# Shaping a nanobody against a Chryseobacterium surface-adhesin E family protein

The target is a surface-adhesin E family protein from Chryseobacterium, possibly a single domain of it: MKKPLLILILFPTSFFAQSEWKFVGADSEDARYYIKDTSKKSYSEDITFWVKIDDADKVVKTKKGRITKKGTSTKQFWKANCNEKTIEIISITKYSSTGKVLWSDSFPSLPKPVVPDSIGEAVFYEGCTYISN

The starting binder is a nanobody of 122 residues: EVQLQASGGGFVQPGGSLRLSCAASGSLSSGDVIGWFRQAPGKEREFVSAIMNRPFDISYYADSVKGRFTISRDNSKNTVYLQMNSLRAEDTATYYCAPMLGRYSDYDDDYWGQGTQVTVSS

Backbone model:
Amino acid sequence: MKKPLLILILFPTSFFAQSEWKFVGADSEDARYYIKDTSKKSYSEDITFWVKIDDADKVVKTKKGRITKKGTSTKQFWKANCNEKTIEIISITKYSSTGKVLWSDSFPSLPKPVVPDSIGEAVFYEGCTYISN
Amino acid sequence: EVQLQASGGGFVQPGGSLRLSCAASGSLSSGDVIGWFRQAPGKEREFVSAIMNRPFDISYYADSVKGRFTISRDNSKNTVYLQMNSLRAEDTATYYCAPMLGRYSDYDDDYWGQGTQVTVSS
């Protein structure tokens, strides 16, 4: 009486060779955090990944009226130890709202413990969870 | 946009301590990197310390000041501090604070401001 409708779902079997920014969350200033290119070398306990942090736009009052200050973007290269729960930020690059490099530097730092209940902890676990898969 | 003013310099004996303040004229974003720099007579301006609080407080130090200087930030007061302990004659310089906005060679005198003098002498 009724024939079942066969729905063919065609999934292209193409390789996506591009890595994309994965959203992790936002902080209390509405800065949005993304992670990309998580990697682990066989001879190291550390993992590495990129973190992108996009600032929210702000409306500011000036003598000439209201203007929108477009948010900047920052990319950080992280080295994390998932067992010891430490991070080291290897490099920082800050971009204008139009993508121009404003500055970029590598400040040597010591590994620091991940701060509990912070957006930094959320990003850390996202990186460490990816590798465990 | 945000202007930073360094203060708190003075004369101190070797081994002494000083705390410098870097007060902002407006709100500092957590993503702003605020740096301390110094310039002695006849020398190039050099990096001393920097702080950023994104994702949390991250502090950086030049090798020459590690263990002696501590940078901190009080967002409620829009102020960055540099606690300088175990001061040496080589720390004598004009100290400047500035946001990390671009290459240092592009900054003019208005960007750096007057700074604050630290003199370590017996």

The site lies mainly on the target's strands, with contributions from loops and a helix. At the start, the nanobody's CDR1 meets target Glu29, Lys94 and Trp103. CDR2 reaches both an acidic cluster (target Asp27, Glu29 and Asp55) and a largely nonpolar patch around target Trp78, Ile87, Ile89 and Gly120. CDR3 lies by target Trp103 and Phe107.

All structures and binding outcomes here are computational estimates, and none has been measured. Numbering runs sequentially along each chain instead of following an antibody scheme. Residues belong to the binder unless labelled as the target's.

## CDR1 and CDR2

The first candidate combines Ser30→His in CDR1 with Met52→Tyr in CDR2 and is predicted to be neutral. His30 keeps the backbone hydrogen bond to target Glu29, replacing serine's other hydrogen bond with packing, while Tyr52 rests on target Ile92 as methionine did. Hydrogen bonds also appear from Ser29 to target Glu29 and between the backbones of Gly102 and target Leu102. The larger side chains seem to fit without a net gain, and the starting design remains the running best.

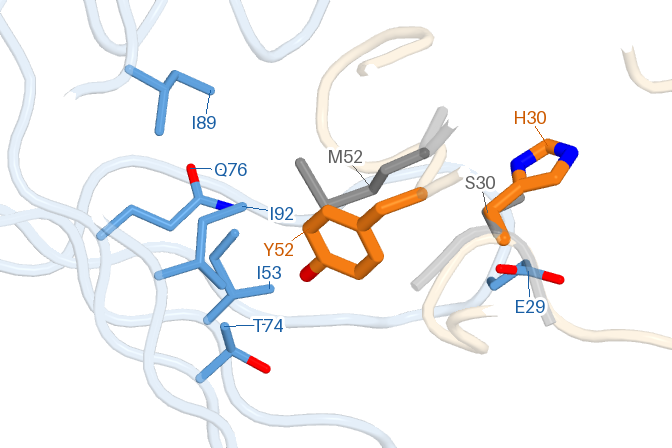
Ser30→His and Met52→Tyr near target Glu29 and Ile92, with old side chains in gray, new ones in orange and target residues in blue. The close-ups each come from a single predicted structure, whose polar contacts are dashed; the description keeps to bonds found in a majority of the models.

Ile58→Lys, in CDR2, is expected to hurt badly. Isoleucine lies against target Ile89, a natural pairing of nonpolar side chains. With lysine, the complex cannot be placed reliably. A plausible reason is that a charge here gives up water without finding a partner, with target Lys112 also nearby. Ile58 stays.

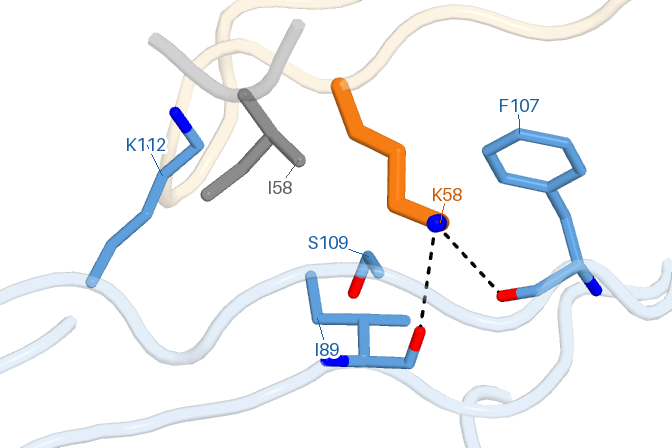
Ile58→Lys with target Ile89, Phe107, Ser109 and Lys112.

Pairing Pro55→Leu in CDR2 with Met100→Phe in CDR3 comes out behind in the prediction. Before the changes, Pro55 sits against target Trp78 and Gly120, while Met100 touches target Phe107 and makes a backbone hydrogen bond to target Trp103. The new binding geometry is too uncertain to interpret, so this candidate cannot show which change is responsible. Neither is kept.

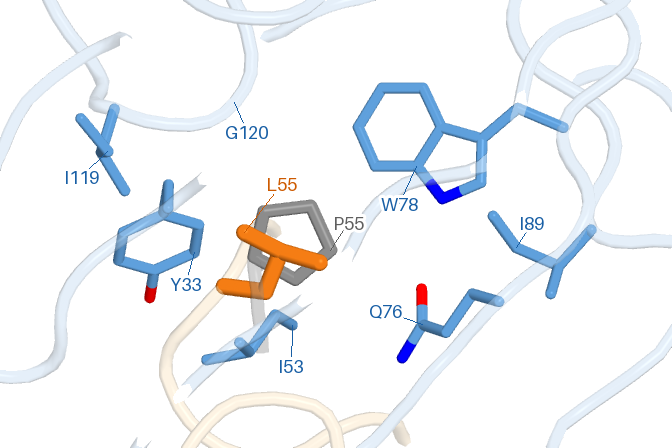
Pro55→Leu near target Trp78, Ile89 and Gly120.

Phe56→Tyr, in CDR2, is predicted to be beneficial. The ring retains its contacts with target Ile87, Val115 and Gly120 and now reaches target Ser118, although Ser30 loses its backbone hydrogen bond to target Glu29. The added hydroxyl may suit a spot where nonpolar surface borders polar groups. This candidate becomes the running best.

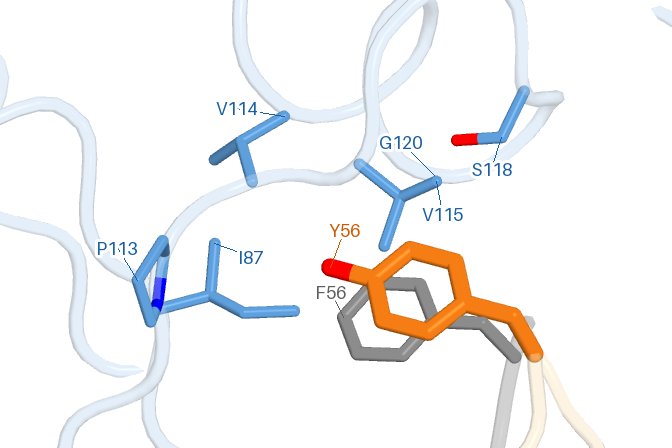
Phe56→Tyr among target Ile87, Val115, Ser118 and Gly120.

## Positions 100 and 54–56

Met100→Tyr comes out ahead in the prediction. In the running best, methionine only grazes target Trp103 and Asp105. Tyrosine packs against both and against target Phe107, hydrogen-bonds to target Asp105, and makes a backbone hydrogen bond to target Trp103. An aromatic ring with a polar tip seems well matched to two aromatics flanking an acid.

Elsewhere, Arg103 gains a backbone hydrogen bond to target Asp105 and Ser30 recovers its bond to target Glu29, while Asp32 loses its salt bridge to target Lys94. Tyr100 joins Tyr56 in the running best.

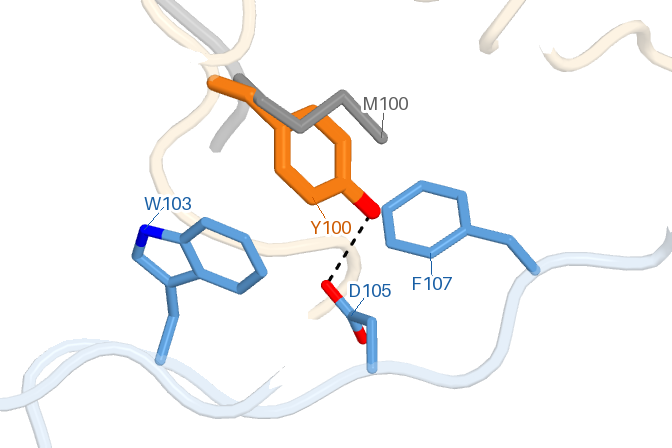
Met100→Tyr beside target Trp103, Asp105 and Phe107, with the old binder laid onto the new pose.

The next candidate, Arg54→Phe in CDR2, is predicted to be deleterious. Arginine forms salt bridges with target Asp27, Glu29 and Asp55. Phenylalanine keeps the backbone hydrogen bond to target Gln76 but settles among target Tyr33, Val51, Ile53, Trp78, Ile119 and Gly120. The binder shifts, and although Pro55 and Tyr56 find new contacts, Ser30 loses its hydrogen bonds to target Glu29. More packing need not mean better predicted binding: the ring may displace the loop while leaving the acids without a polar partner. Arg54 is retained.

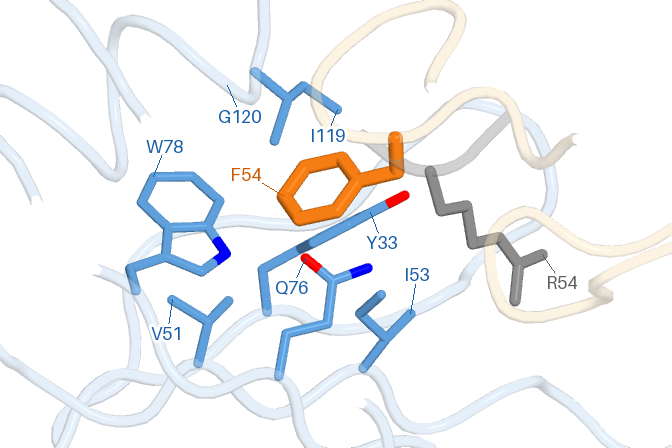
Arg54→Phe near target Tyr33, Ile53, Trp78 and Ile119.

Making Tyr56→Lys and Tyr100→Lys together is expected to hurt severely. Lys56 finds no lasting partner where tyrosine covered target Ile87 and Val115. Lys100 touches only target Trp103, giving up the hydrogen bonds and the packing on target Asp105 and Phe107. The binder moves, and Ser30 trades target Glu29 for target Asp55. Lost ring contacts probably contribute, but the cost cannot be divided between the changes. Both tyrosines stay.

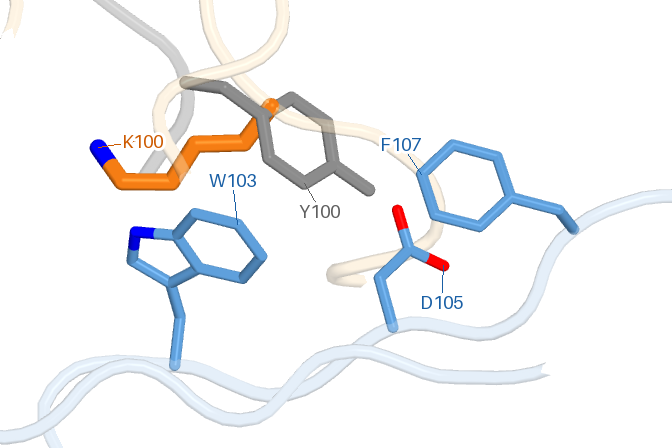
Tyr100→Lys with target Trp103, Asp105 and Phe107.

Pro55→Leu, now on its own, falls far behind in the prediction. Leucine still meets target Trp78 but loses target Gly120, the binder repositions, and Arg54 loses its backbone hydrogen bond to target Gln76. Proline is compact and restricts the backbone, so it may hold the loop in a shape that a bulkier, more flexible residue cannot maintain. That reading also fits the earlier pair containing Leu55. Proline is kept.

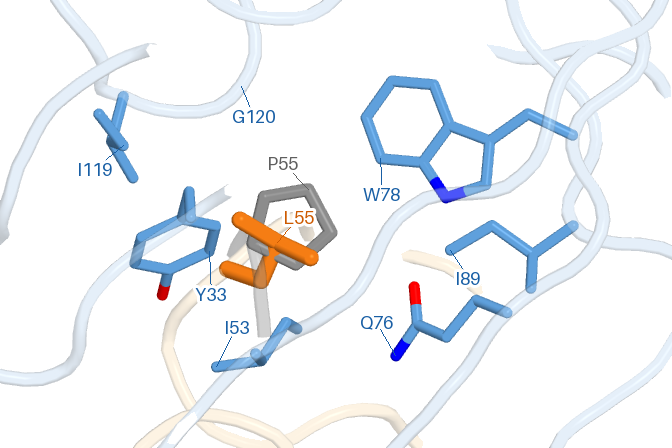
Pro55→Leu near target Gln76, Trp78 and Gly120.

## Around the edges of the site

Tyr104→Asn, in CDR3, is predicted to make little difference. Tyrosine only brushes target Asp105, and asparagine has no persistent contact, though neighbouring Arg103 now packs against that target residue. This ring apparently contributes little to the interface. The running best is unchanged.

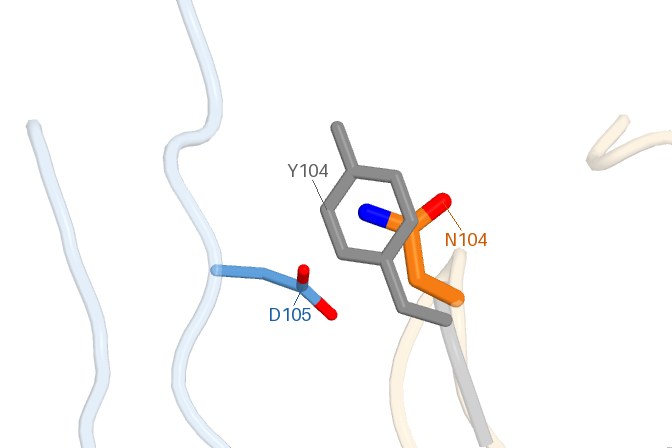
Tyr104→Asn near target Asp105.

In CDR1, Gly31→Glu with Val33→Ile comes out level in the prediction. Glycine makes only a faint contact with target Lys94. Glutamate forms a salt bridge to target Lys58 but also presses against the like-charged target Asp55, so attraction and repulsion may cancel. Ile33 lies on target Trp103 just as valine did. Neither change is carried forward.

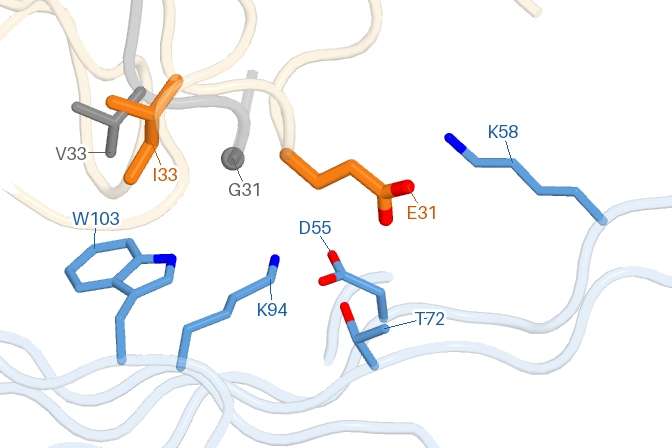
Gly31→Glu and Val33→Ile with target Asp55, Lys58, Lys94 and Trp103.

For Leu101→Asp in CDR3, the prediction is strongly deleterious. Leucine hardly meets target Trp103, whereas aspartate packs against it. Meanwhile, the backbone hydrogen bonds from Tyr100 to target Trp103 and from Arg103 to target Asp105 disappear. A short acidic side chain may sit poorly against the ring and disturb the loop, so even a lightly engaged position can matter through its neighbours. The change is dropped.

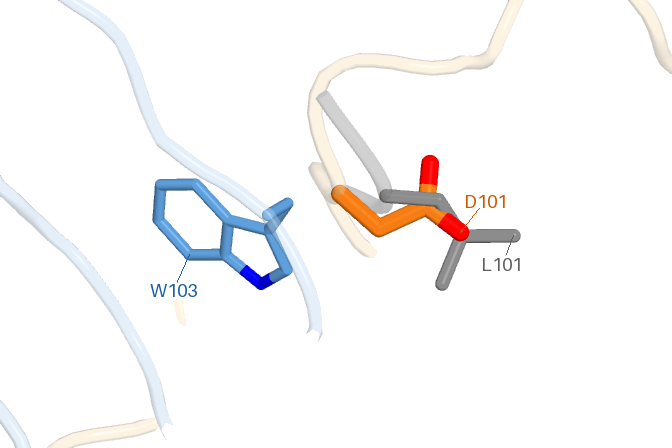
Leu101→Asp beside target Trp103.

Asp57→Glu, in CDR2, is expected to neither help nor hurt. Both acids make only marginal contact with target Lys112, and the extra length yields no salt bridge. Asp57 remains.

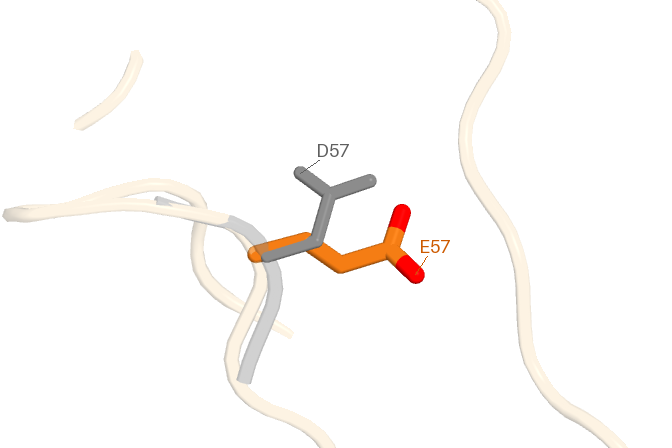
Asp57→Glu, with no target residue close enough to be drawn.

## Across the three loops

The candidate carrying Arg54→Gln and Leu101→Arg is predicted to be beneficial. Gln54 exchanges arginine's salt bridges for a hydrogen bond to target Asp55, while preserving the packing on target Ile53 and the backbone hydrogen bond to target Gln76. Arg101, like leucine, only skims target Trp103, and Tyr56 regains contact with target Ser118 and Gly120.

The salt bridges therefore appear dispensable. Taken with the phenylalanine result, this suggests that position 54 suits a flexible polar side chain, charged or not. Neither change is tested alone, so the gain belongs to the pair, and both enter the running best.

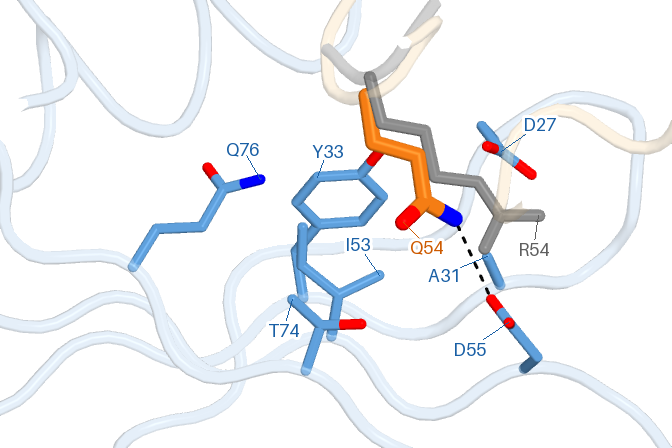
Arg54→Gln near target Asp27, Ile53, Asp55 and Gln76.

Tyr100→Glu is expected to hurt greatly. It removes the ring that spans target Trp103, Asp105 and Phe107, and no dependable binding arrangement emerges. Lost aromatic packing and repulsion from target Asp105 are both likely causes. The earlier lysine pair also fared badly, so the sign of the charge may not be the whole explanation. Tyr100 stays.

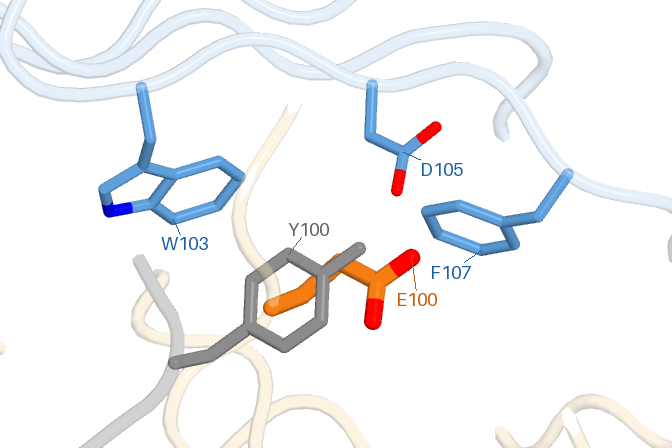
Tyr100→Glu with target Trp103, Asp105 and Phe107.

With Tyr56→Arg, the design comes out ahead in the prediction. Of tyrosine's partners, target Ile87, Val115, Ser118 and Gly120, arginine keeps only Val115. The binder shifts, and Gln54 leaves target Ile53. In CDR1, Ser29 now packs against target Asp55, and Ser30 exchanges target Glu29 for a hydrogen bond to target Asp27 and a backbone hydrogen bond to target Asp55.

Arginine's own contacts do not explain the gain, which may come from this reseating. The earlier Lys56 came with the loss of Tyr100, so it never ruled out a positive charge here. This candidate becomes the running best.

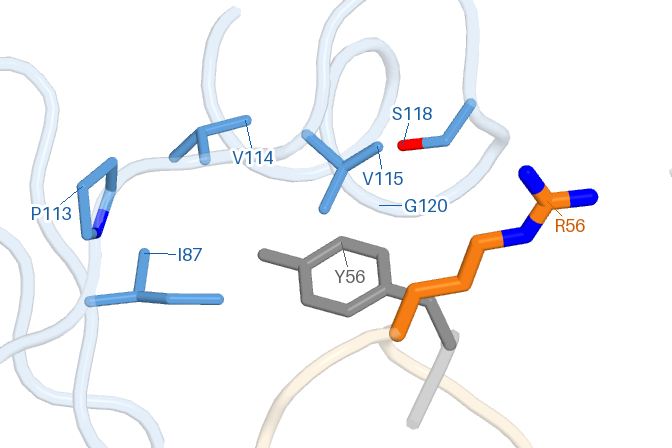
Tyr56→Arg among target Ile87, Val115, Ser118 and Gly120.

Ser30→Arg together with Gly31→Val is predicted to be highly deleterious. In the running best, Ser30 bonds to target Asp27 and Asp55, and the Gly31 backbone bonds to target Asp55 and Lys94. Arg30 merely grazes target Glu29 and Lys58, and Val31 holds no stable contact. Ser59 gains a hydrogen bond to target Lys112, but Ser29, Pro55 and Asp57 all lose packing.

Larger residues were tolerated at these positions earlier, so the difficulty may lie in these particular side chains or in CDR1's new, close fit. Their separate effects are unknown, and neither is kept.

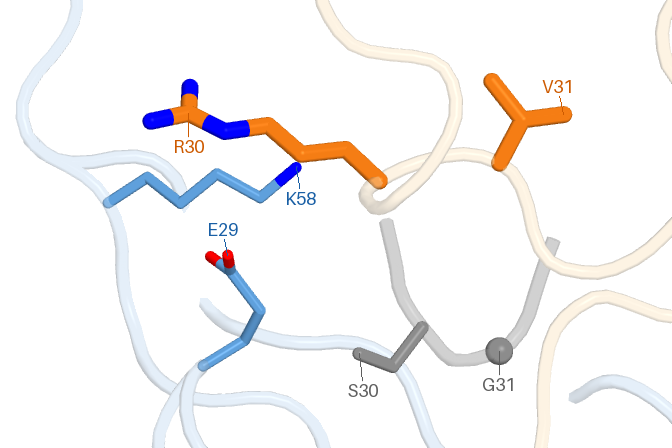
Ser30→Arg and Gly31→Val near target Glu29 and Lys58, with the old binder laid onto the new pose.

## The resulting complex

The best design overall carries Arg54→Gln, Phe56→Arg, Met100→Tyr and Leu101→Arg. It comes out far ahead of the start in the prediction, with a confidently modelled interface.

Its sequence is: EVQLQASGGGFVQPGGSLRLSCAASGSLSSGDVIGWFRQAPGKEREFVSAIMNQPRDISYYADSVKGRFTISRDNSKNTVYLQMNSLRAEDTATYYCAPYRGRYSDYDDDYWGQGTQVTVSS

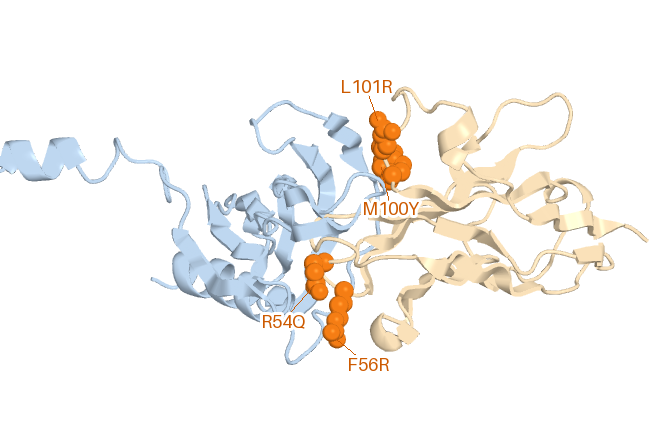
The whole final complex, with the target in pale blue, the binder in pale orange and side chains that differ from the start as orange spheres.

## What this target wants from a binder

The predictions favor tyrosine at position 100, packing on target Trp103 and Phe107 and hydrogen-bonding to target Asp105. In CDR2 they favor proline at 55 and a nonpolar residue such as isoleucine at 58, covering target Trp78, Ile87 and Ile89 with support from Met52 and framework Tyr60. Position 54 appears to prefer a flexible polar residue, with glutamine doing well alongside Arg101. Position 56 need not be aromatic, since arginine comes out ahead of tyrosine, and tyrosine ahead of phenylalanine.

In the final pose, the predictions favor keeping small Ser30 and Gly31, which hydrogen-bond to the charged patch of target Asp27, Asp55 and Lys94, beside the salt bridge from Asp32 to target Lys94. The changes tried at 57 and 104 matter little. The predictions argue against lysine at 58, leucine at 55, phenylalanine at 54, an acid at 100 or 101, lysines together at 56 and 100, and Arg30 combined with Val31.